# Mutating a nanobody against a molybdopterin synthase subunit

The target is the molybdopterin synthase sulfur carrier subunit from unclassified Acidobacteriota.

Target sequence: MLKPVPLAPSSSAGYNSPVPPVSQTIRVTVLFFGRLKELTGHPEHSIEFADATTIEHLFALYAARHPELAKYRSSVVASRNQEFAAWDTPLRSGDEVAFLPPVSGG

Starting nanobody, numbered sequentially along the chain: QVQLVESGGGLAQAGGSLRLSCAASGRTDLINVMAWFRQPPGKEREFVAAGYWGSDRTYYADSVKGRFTISRDNAKNTVYLQMNSLKPEDTAVYYCAALLYGSPESEEDYDYWGQGTQVTVSS

A model of the two together, with the target as the first chain:
């Protein structure tokens, strides 16, 4: 289970809102393979987000910090939990997302 | 890709209050955490408060807990720092910062920074 801060809902004293349901952030493991690993400088990260993120949004975060990665967007294949996945696939806490470069030999 | 503009700084008396605002524009869909840092005169910049953009999770430096509150207005892409019970030690340039991923309390992980707004608290 994701544990960024206690699972109990945070008080929103400065927000003038009713107490929200239990706050969630999403913690995922992100893997880059081949050339993509070299561009990001890490083979694996654990990363935490606010709710409601997708594989595409995840890639965009890395591409914003590593601009050369953006050039590969159209040829990168994504997987979630060892199965190929569409870019608009929503993520859940505990997911493992891998980004793979295009198959060489093409 | 993300621009941050602070406002609301100024002069306050000890015991008084100020509210800082930070408006985000550009690729605000990339922002995961918004934070406030401050640089007191002659000192290094230090963490003040942070909040996740999409949840109620917040972090506060011990020196400001119970006095400062971070909040946000999602419709305006704006984060606020309500500063109550101000002390002369709170005098600093306050910076808004945005984090794509990393540790909310680690200055080194923040990707975008505002230019800062001066807060001066007199005795």
């Amino acid at each position: 289970m994701l544990k960024p801060v206690p699972l109990a809902p945070s008080s929103s004293a400065g927000y003038n809102s009713p107490v929200p349901p239990v706050s969630q952030t999403i913690r995922v493991t992100v893997l880059f393979f081949g050339r993509l690993k070299e561009l990001t400088g890490h083979p694996e990260h654990s990363i935490e987000f606010a709710d409601a993120t997708t594989i595409e949004h995840l890639f965009a975060l890395y591409a914003a910090r590593h601009p050369e990665l953006a050039k590969y967007r159209s040829s990168v294949v994504a997987s979630r939990n060892q199965e190929f996945a569409a870019w608009d696939t929503p993520l859940r806490s505990g997911d493992e997302v891998a980004f793979l470069p295009p198959v060489s030999g093409g | 890709q993300v621009q941050l503009v602070e406002s609301g700084g100024g002069l306050a008396q000890a015991g008084g209050s100020l509210r800082l605002s930070c408006a985000a524009s550009g690729r605000t869909d990339l922002i995961n955490v918004m934070a406030w840092f401050r640089q007191p005169p002659g000192k290094e910049r230090e963490f003040v408060a942070a909040g996740y953009w999409g949840s109620d999770r917040t972090y506060y430096a011990d020196s400001v807990k119970g006095r400062f509150t971070i909040s946000r207005d999602n419709a305006k892409n704006t984060v606020y720092l309500q500063m109550n019970s101000l002390k002369p030690e709170d005098t600093a340039v306050y910076y808004c910062a945005a984090l794509l991923y990393g540790s909310p309390e680690s200055e080194e992980d923040y990707d975008y920074w505002g230019q800062g707004t001066q807060v001066t608290v007199s005795s």

Every structure and binding outcome here is a computed prediction, not a laboratory measurement.

1. Do Tyr52Asp, Asp56Glu and Tyr101Ser give the binder better affinity than the starting design, our first incumbent? No, predicted affinity is far poorer, and no reliable pose emerges. In the incumbent, CDR2's Tyr52 lies against target Thr25 and Glu48, hydrogen-bonding to the latter, while CDR3's Tyr101 nestles among target Ile47, Leu61, Tyr62 and Arg65. Removing both rings and putting an acid beside Glu48 could each contribute.

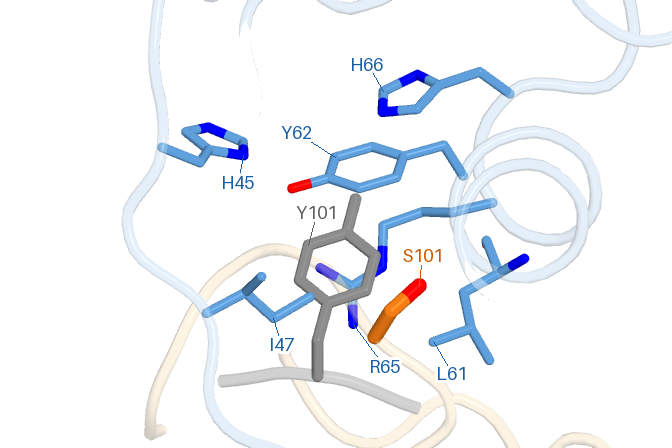
Tyr101Ser laid onto the earlier pose near target Ile47, Leu61, Tyr62 and Arg65, with the old side chain gray, the new one orange and target residues blue. Here and below, any dashes link polar atoms that lie close in one sampled model; the description keeps to bonds found in a majority of the models.

2. Would you expect Asn32Arg, Asp56Ala and Tyr112Phe to destabilise the complex? Yes, it is likely destabilised. Asn32 in CDR1 hydrogen-bonds to the backbone of target Glu48 and Ala50; arginine keeps only the packing against target Phe49. The binder shifts, and its Tyr52 loses hold of Thr25 and Glu48. The other mutated positions were peripheral, making Asn32Arg the likeliest cause, though it is not tested alone.

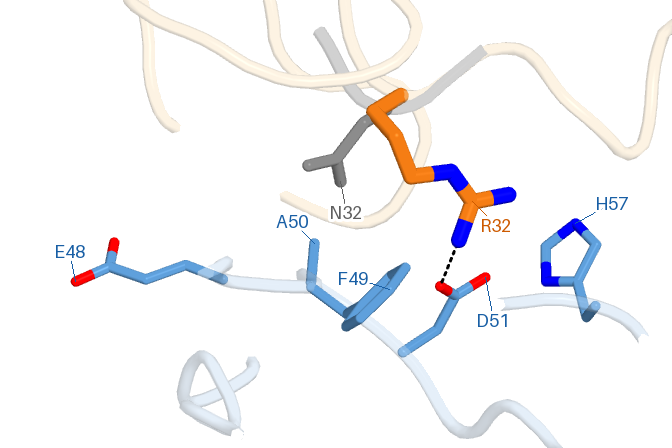
Asn32Arg beside target Glu48, Phe49 and Ala50.

3. Is the binder improved by Tyr101Asp? It appears not; predicted binding worsens sharply, with no dependable pose. This single mutation exposes the importance of the binder's Tyr101. A short, charged aspartate presumably cannot replace a ring lying against target Ile47, Leu61 and Tyr62, even with the positive Arg65 nearby.

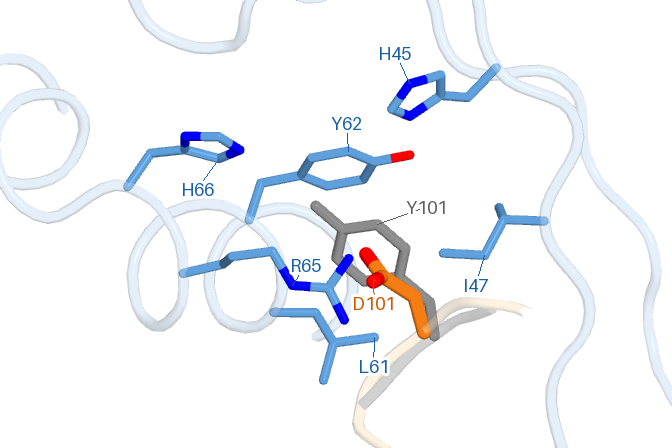
Tyr101Asp laid onto the earlier pose among target Ile47, Leu61, Tyr62 and Arg65.

4. Does the Asp109Glu candidate come out better, worse or tied? The prediction is a tie. The pose moves, but this CDR3 residue keeps its backbone hydrogen bond to target Arg65. A main-chain contact plausibly cares little whether the side chain is one carbon longer. The incumbent stays.

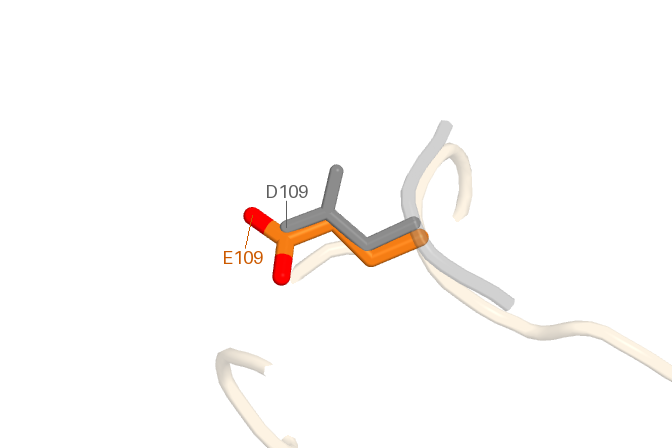
Asp109Glu, with no target residue close enough to draw.

5. Does Arg57His give better affinity than the incumbent has? No, predicted affinity is about equal. The binder's Arg57, in CDR2, forms a hydrogen bond with target Thr25 and a salt bridge with Glu48. In a shifted pose, histidine instead rests against target Ser23 and Thr25, which may offset the lost polar contacts. Arginine is retained.

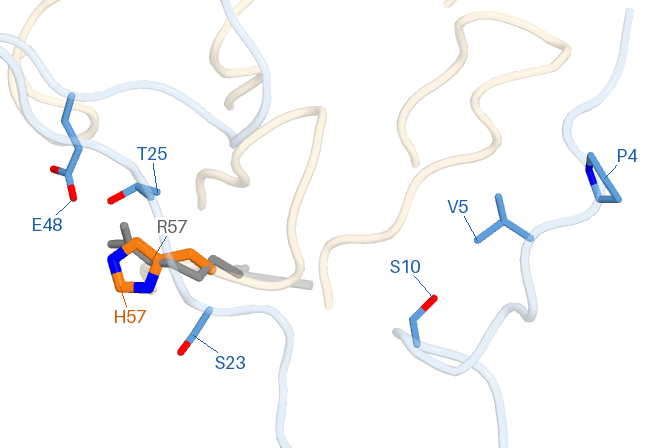
Arg57His near target Ser23, Thr25 and Glu48.

6. Would you expect Ser55Asn, Asp56Val and Tyr59Phe to destabilise the complex? No, it is likely stabilised, and this candidate becomes the incumbent. All three sit in CDR2. Ser55 grazed target Ser23, Gln24, Thr25 and Ala50, whereas asparagine grazes only Thr25; Val56 and Phe59 make no lasting contact. The pose shifts, but these contacts do not explain the gain, and no one mutation can be credited.

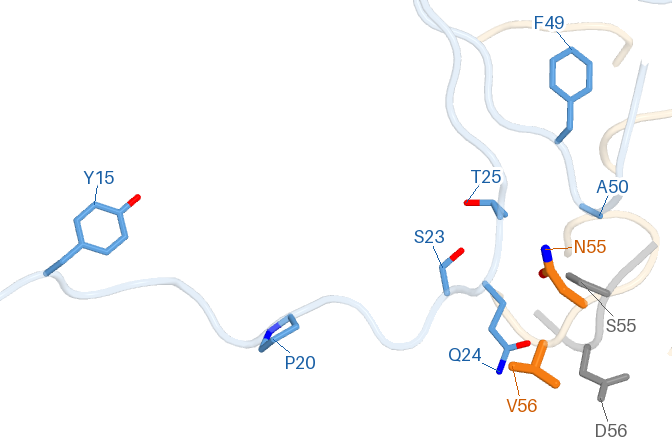
Ser55Asn and Asp56Val near target Ser23, Gln24, Thr25 and Ala50.

7. Is the binder improved by Asn32Arg, Tyr52Ser and Tyr101Phe? It appears not; predicted binding is far worse, and the model cannot place the binder confidently. Arginine again replaces the amide that bonds to target Glu48's backbone, and serine removes the ring lying on Thr25. Phenylalanine lacks the hydroxyl that presumably makes Tyr101's hydrogen bond to target His66 in this incumbent. Their separate costs are unknown.

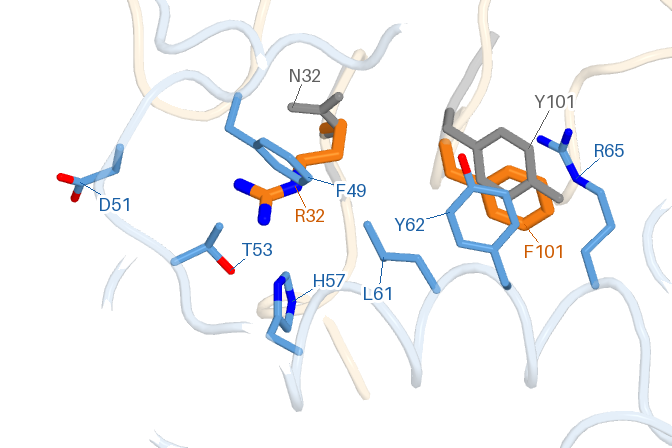
Tyr101Phe and Asn32Arg laid onto the earlier pose near target Phe49, Leu61, Tyr62 and Arg65.

8. Is the candidate with Asn32Leu, Tyr52Ile and Asn55Ser better, worse or tied? Far worse, by prediction, with no convincing pose. Neither leucine nor isoleucine can offer the side-chain hydrogen bonds that Asn32 and Tyr52 make to target Glu48, and branched isoleucine may cover this strand less well than a flat ring. Binder Asn55 only brushed target Thr25.

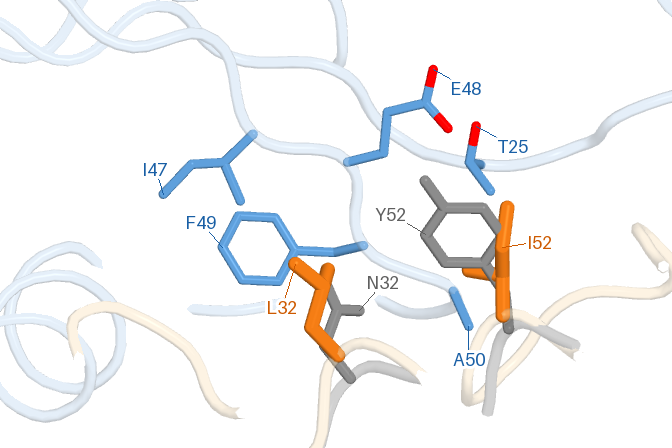
Tyr52Ile and Asn32Leu laid onto the earlier pose beside target Thr25, Glu48 and Phe49.

9. Do Leu30Ile, Trp53Gly and Tyr101Leu give better affinity than the incumbent has? No, predicted affinity is much poorer, and the pose is unresolved. CDR1's Leu30 rests on Ala60 and Leu61 in the target helix, while CDR2's Trp53 hardly reaches target Ala50. Leu101 stays hydrophobic but has neither ring nor hydroxyl, a likely culprit, although altered branching at binder position 30 could also matter.

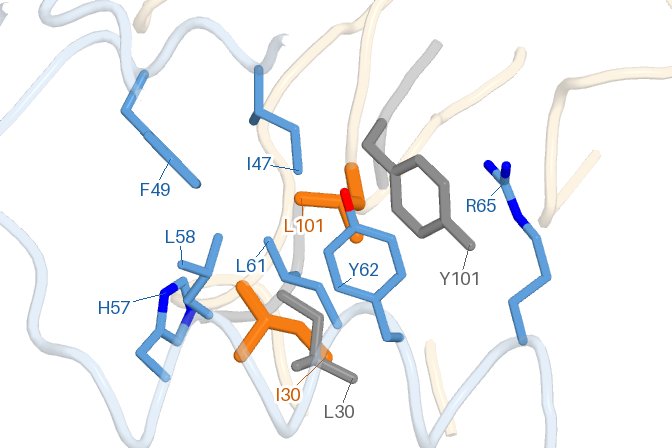
Tyr101Leu and Leu30Ile laid onto the earlier pose near target Ile47, His57, Leu61 and Arg65.

10. Would you expect Leu30Gly, Leu100Ile and Asp111Glu to destabilise the complex? Yes, it is likely destabilised severely, and no trustworthy pose remains. Glycine removes the side chain covering target Ala60 and Leu61. In CDR3, Leu100 only skimmed that helix, while Asp111 formed a salt bridge with target Arg65 that a longer acid might misalign. Any of the three could contribute.

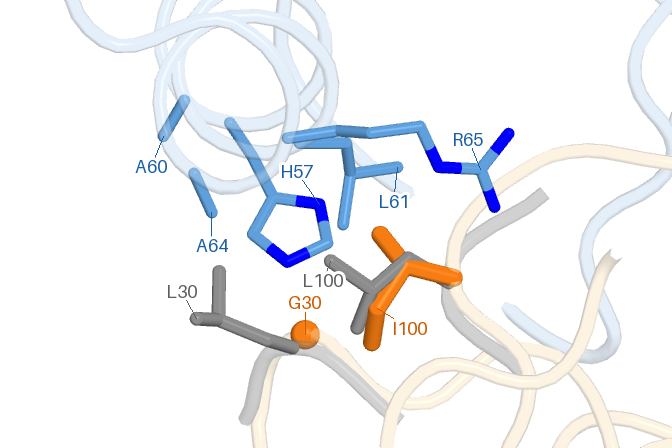
Leu30Gly and Leu100Ile laid onto the earlier pose along target Ala60, Leu61, Ala64 and Arg65.

11. Is the binder improved by Gly54Lys? It appears not; predicted binding worsens. The CDR2 glycine grazes target Ala50, and lysine also reaches Asp51 but forms no salt bridge. As the pose shifts, binder Tyr101 gains a hydrogen bond to target Arg65, but binder Tyr52 stops packing against Glu48. The loop may need glycine's small size or flexibility.

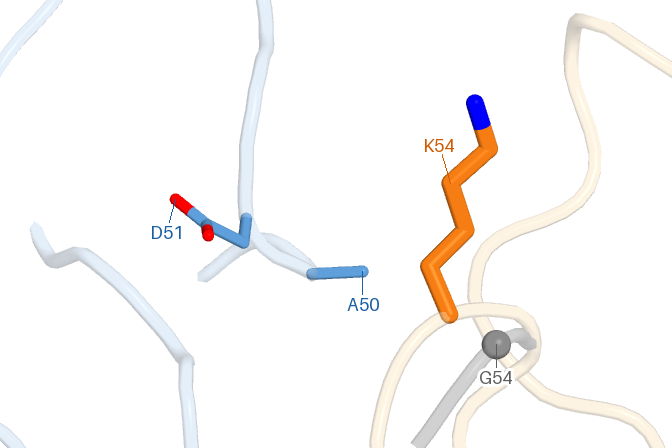
Gly54Lys near target Ala50 and Asp51, with the old binder laid onto the new pose.

12. Does the candidate with Asp29Gln and Leu100Thr finish better, worse or tied? It is predicted to be worse. CDR1's residue 29 keeps its backbone hydrogen bond to target His57. In a shifted pose, Thr100 gains a hydrogen bond to target Arg65, and binder Leu30 now meets Ala64. These contacts do not explain the decline; an added hydrogen bond is no guarantee of improvement.

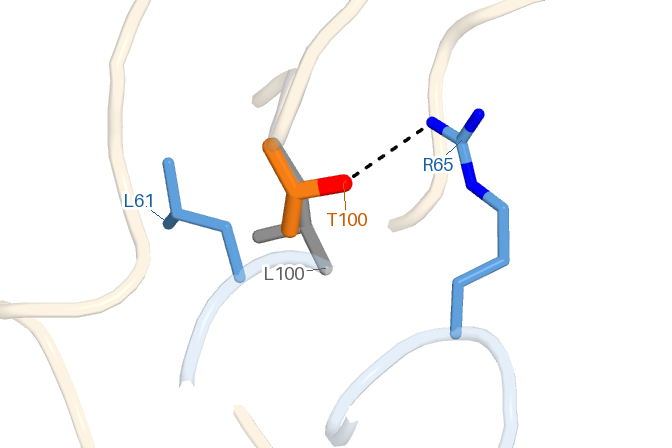
Leu100Thr near target Leu61 and Arg65, with the old binder laid onto the new pose.

13. Do Tyr52Phe and Trp53Gly give better affinity than the incumbent has? Yes, predicted affinity is better, and both carry forward. Phe52 gives up the hydrogen bond to target Glu48 but, in a shifted pose, extends its packing from Thr25 and Glu48 to Phe49 and Ala50. Binder Arg57 also settles against Thr25. Gly53, like the tryptophan, merely grazes Ala50. Shedding bulk may let the ring seat more fully, but the two mutations are not separated.

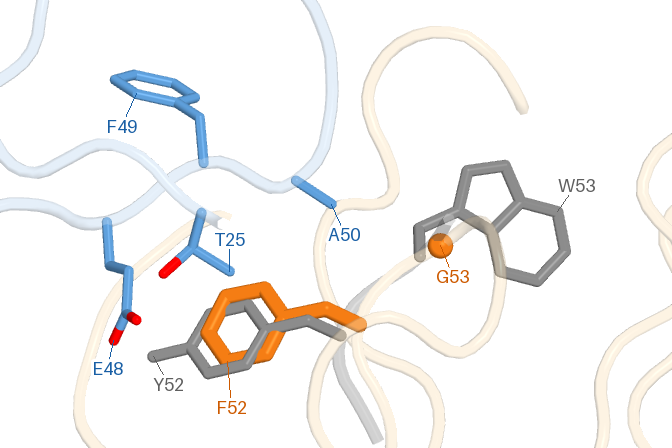
Tyr52Phe and Trp53Gly beside target Thr25, Glu48, Phe49 and Ala50.

14. Would you expect Tyr101His and Asp111Gln to destabilise the complex? Yes, it is likely destabilised greatly, with no credible pose. Histidine offers a smaller, more polar ring to target Ile47, Leu61 and Tyr62, and neutral glutamine cannot reproduce Asp111's salt bridge to target Arg65. Both changes plausibly loosen CDR3's hold on the helix.

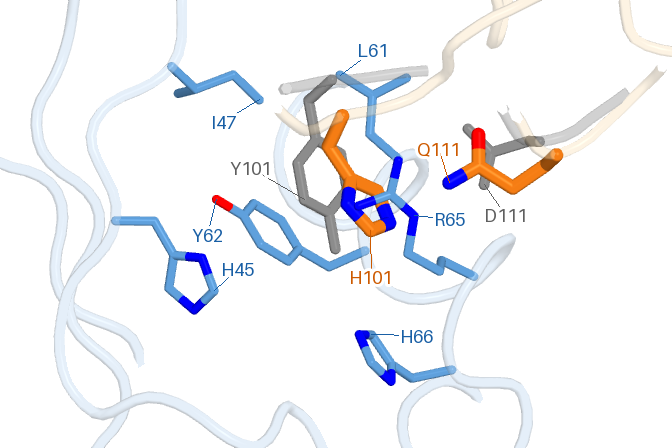
Tyr101His and Asp111Gln laid onto the earlier pose near target Ile47, Leu61, Tyr62 and Arg65.

15. Is the binder improved by Arg27Tyr, Phe52Leu and Leu100Ile? It appears not; predicted binding worsens greatly. The binder's residue 27, in CDR1, makes no stable contact in either form. Leu52 keeps target Glu48, Phe49 and Ala50 but misses Thr25, and binder Asp29 loses its hydrogen bond to target His57. These losses may outweigh the new packing of Ile100 against target Leu61 and Ala64, and of Tyr101 against target His45.

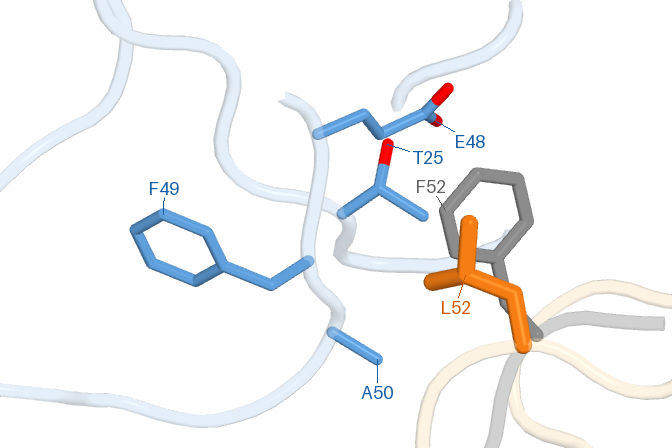
Phe52Leu beside target Thr25, Glu48, Phe49 and Ala50.

16. Is the candidate with Arg57Lys, Leu99Phe and Tyr101Phe better, worse or tied? The prediction is far worse. Lys57 preserves the packing against target Thr25 and the salt bridge to Glu48, and avoids the incumbent's close approach to the like-charged target Arg27. In CDR3, Phe99 loses leucine's slight touch on target Arg65, while Phe101 keeps tyrosine's packing but loses the hydrogen bond to target His66. That suggests the hydroxyl matters, though the other mutations may share the blame.

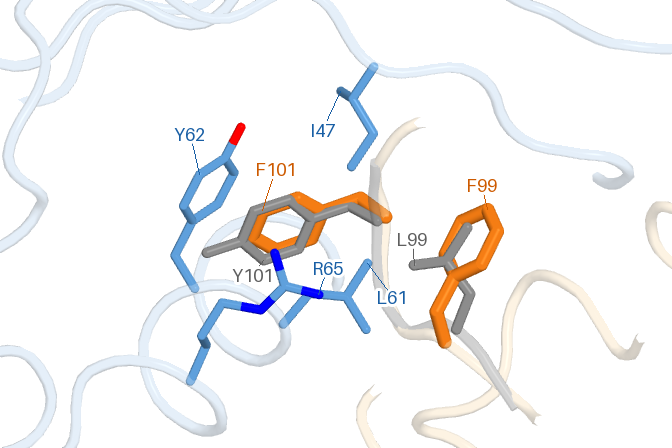
Tyr101Phe and Leu99Phe near target Ile47, Leu61, Tyr62 and Arg65, with the old binder laid onto the new pose.

17. Does Phe59Tyr give better affinity than the incumbent has? Yes, predicted affinity is better, so the original CDR2 tyrosine returns. Neither residue makes steady contact with the target. The pose shifts, binder Asn32 loses its contacts with target Glu48 and Phe49, and binder Arg57 stops packing against Thr25. The contacts leave the gain unexplained; the effect may be indirect.

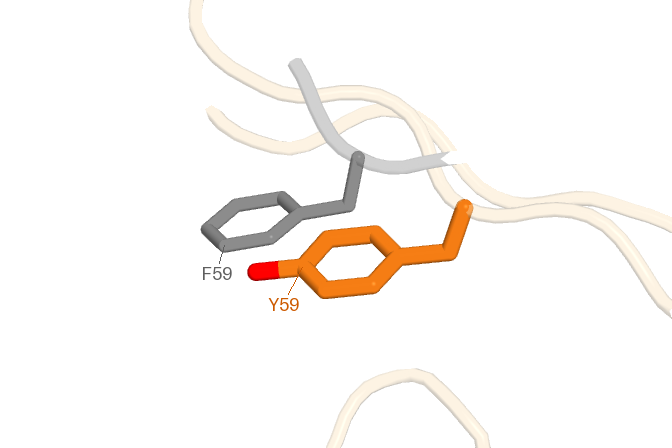
Phe59Tyr, with no target residue close enough to draw.

This last candidate is the best overall, differing from the start by Tyr52Phe, Trp53Gly, Ser55Asn and Asp56Val. It is predicted to bind far better than the starting design, although confidence in its modelled interface is only moderate.

Final sequence: QVQLVESGGGLAQAGGSLRLSCAASGRTDLINVMAWFRQPPGKEREFVAAGFGGNVRTYYADSVKGRFTISRDNAKNTVYLQMNSLKPEDTAVYYCAALLYGSPESEEDYDYWGQGTQVTVSS

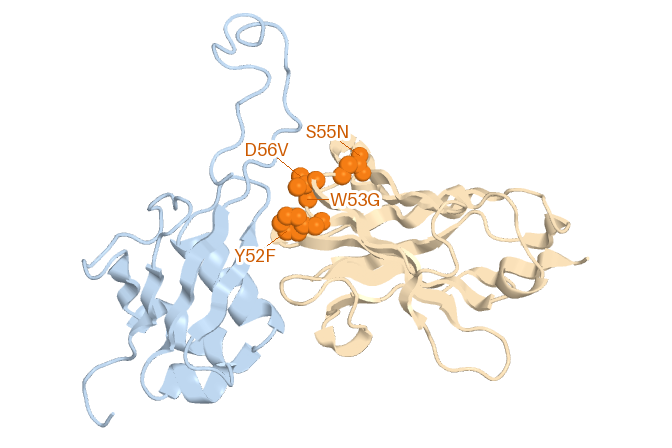
The whole final complex, with the target pale blue, the binder pale orange and side chains that differ from the start as orange spheres.

The predictions favor a binder that holds both the target's helix and its neighbouring strand. Above all they favor tyrosine at binder position 101, packed among target Ile47, Leu61, Tyr62 and Arg65 and hydrogen-bonded to His66. Every candidate replacing it fares far worse, although only aspartate is tested alone. Along the helix, the best design keeps hydrophobic Leu30 and Leu100 against target Leu61, acidic Asp111 paired with Arg65, and backbone hydrogen bonds from Asp29 to His57 and from Asp109 to Arg65.

On the strand side, they favor an aromatic ring at binder position 52, best as phenylalanine alongside Gly53, covering target Thr25, Glu48, Phe49 and Ala50. Binder position 57 accepts arginine or histidine, and position 109 either acid. The predictions argue against lysine in place of Gly54 and phenylalanine in place of Tyr59 in the final design. Less directly, since the evidence comes from combined mutations, they discourage non-aromatic residues at position 52 and replacements for Leu30, Asn32 or Asp111.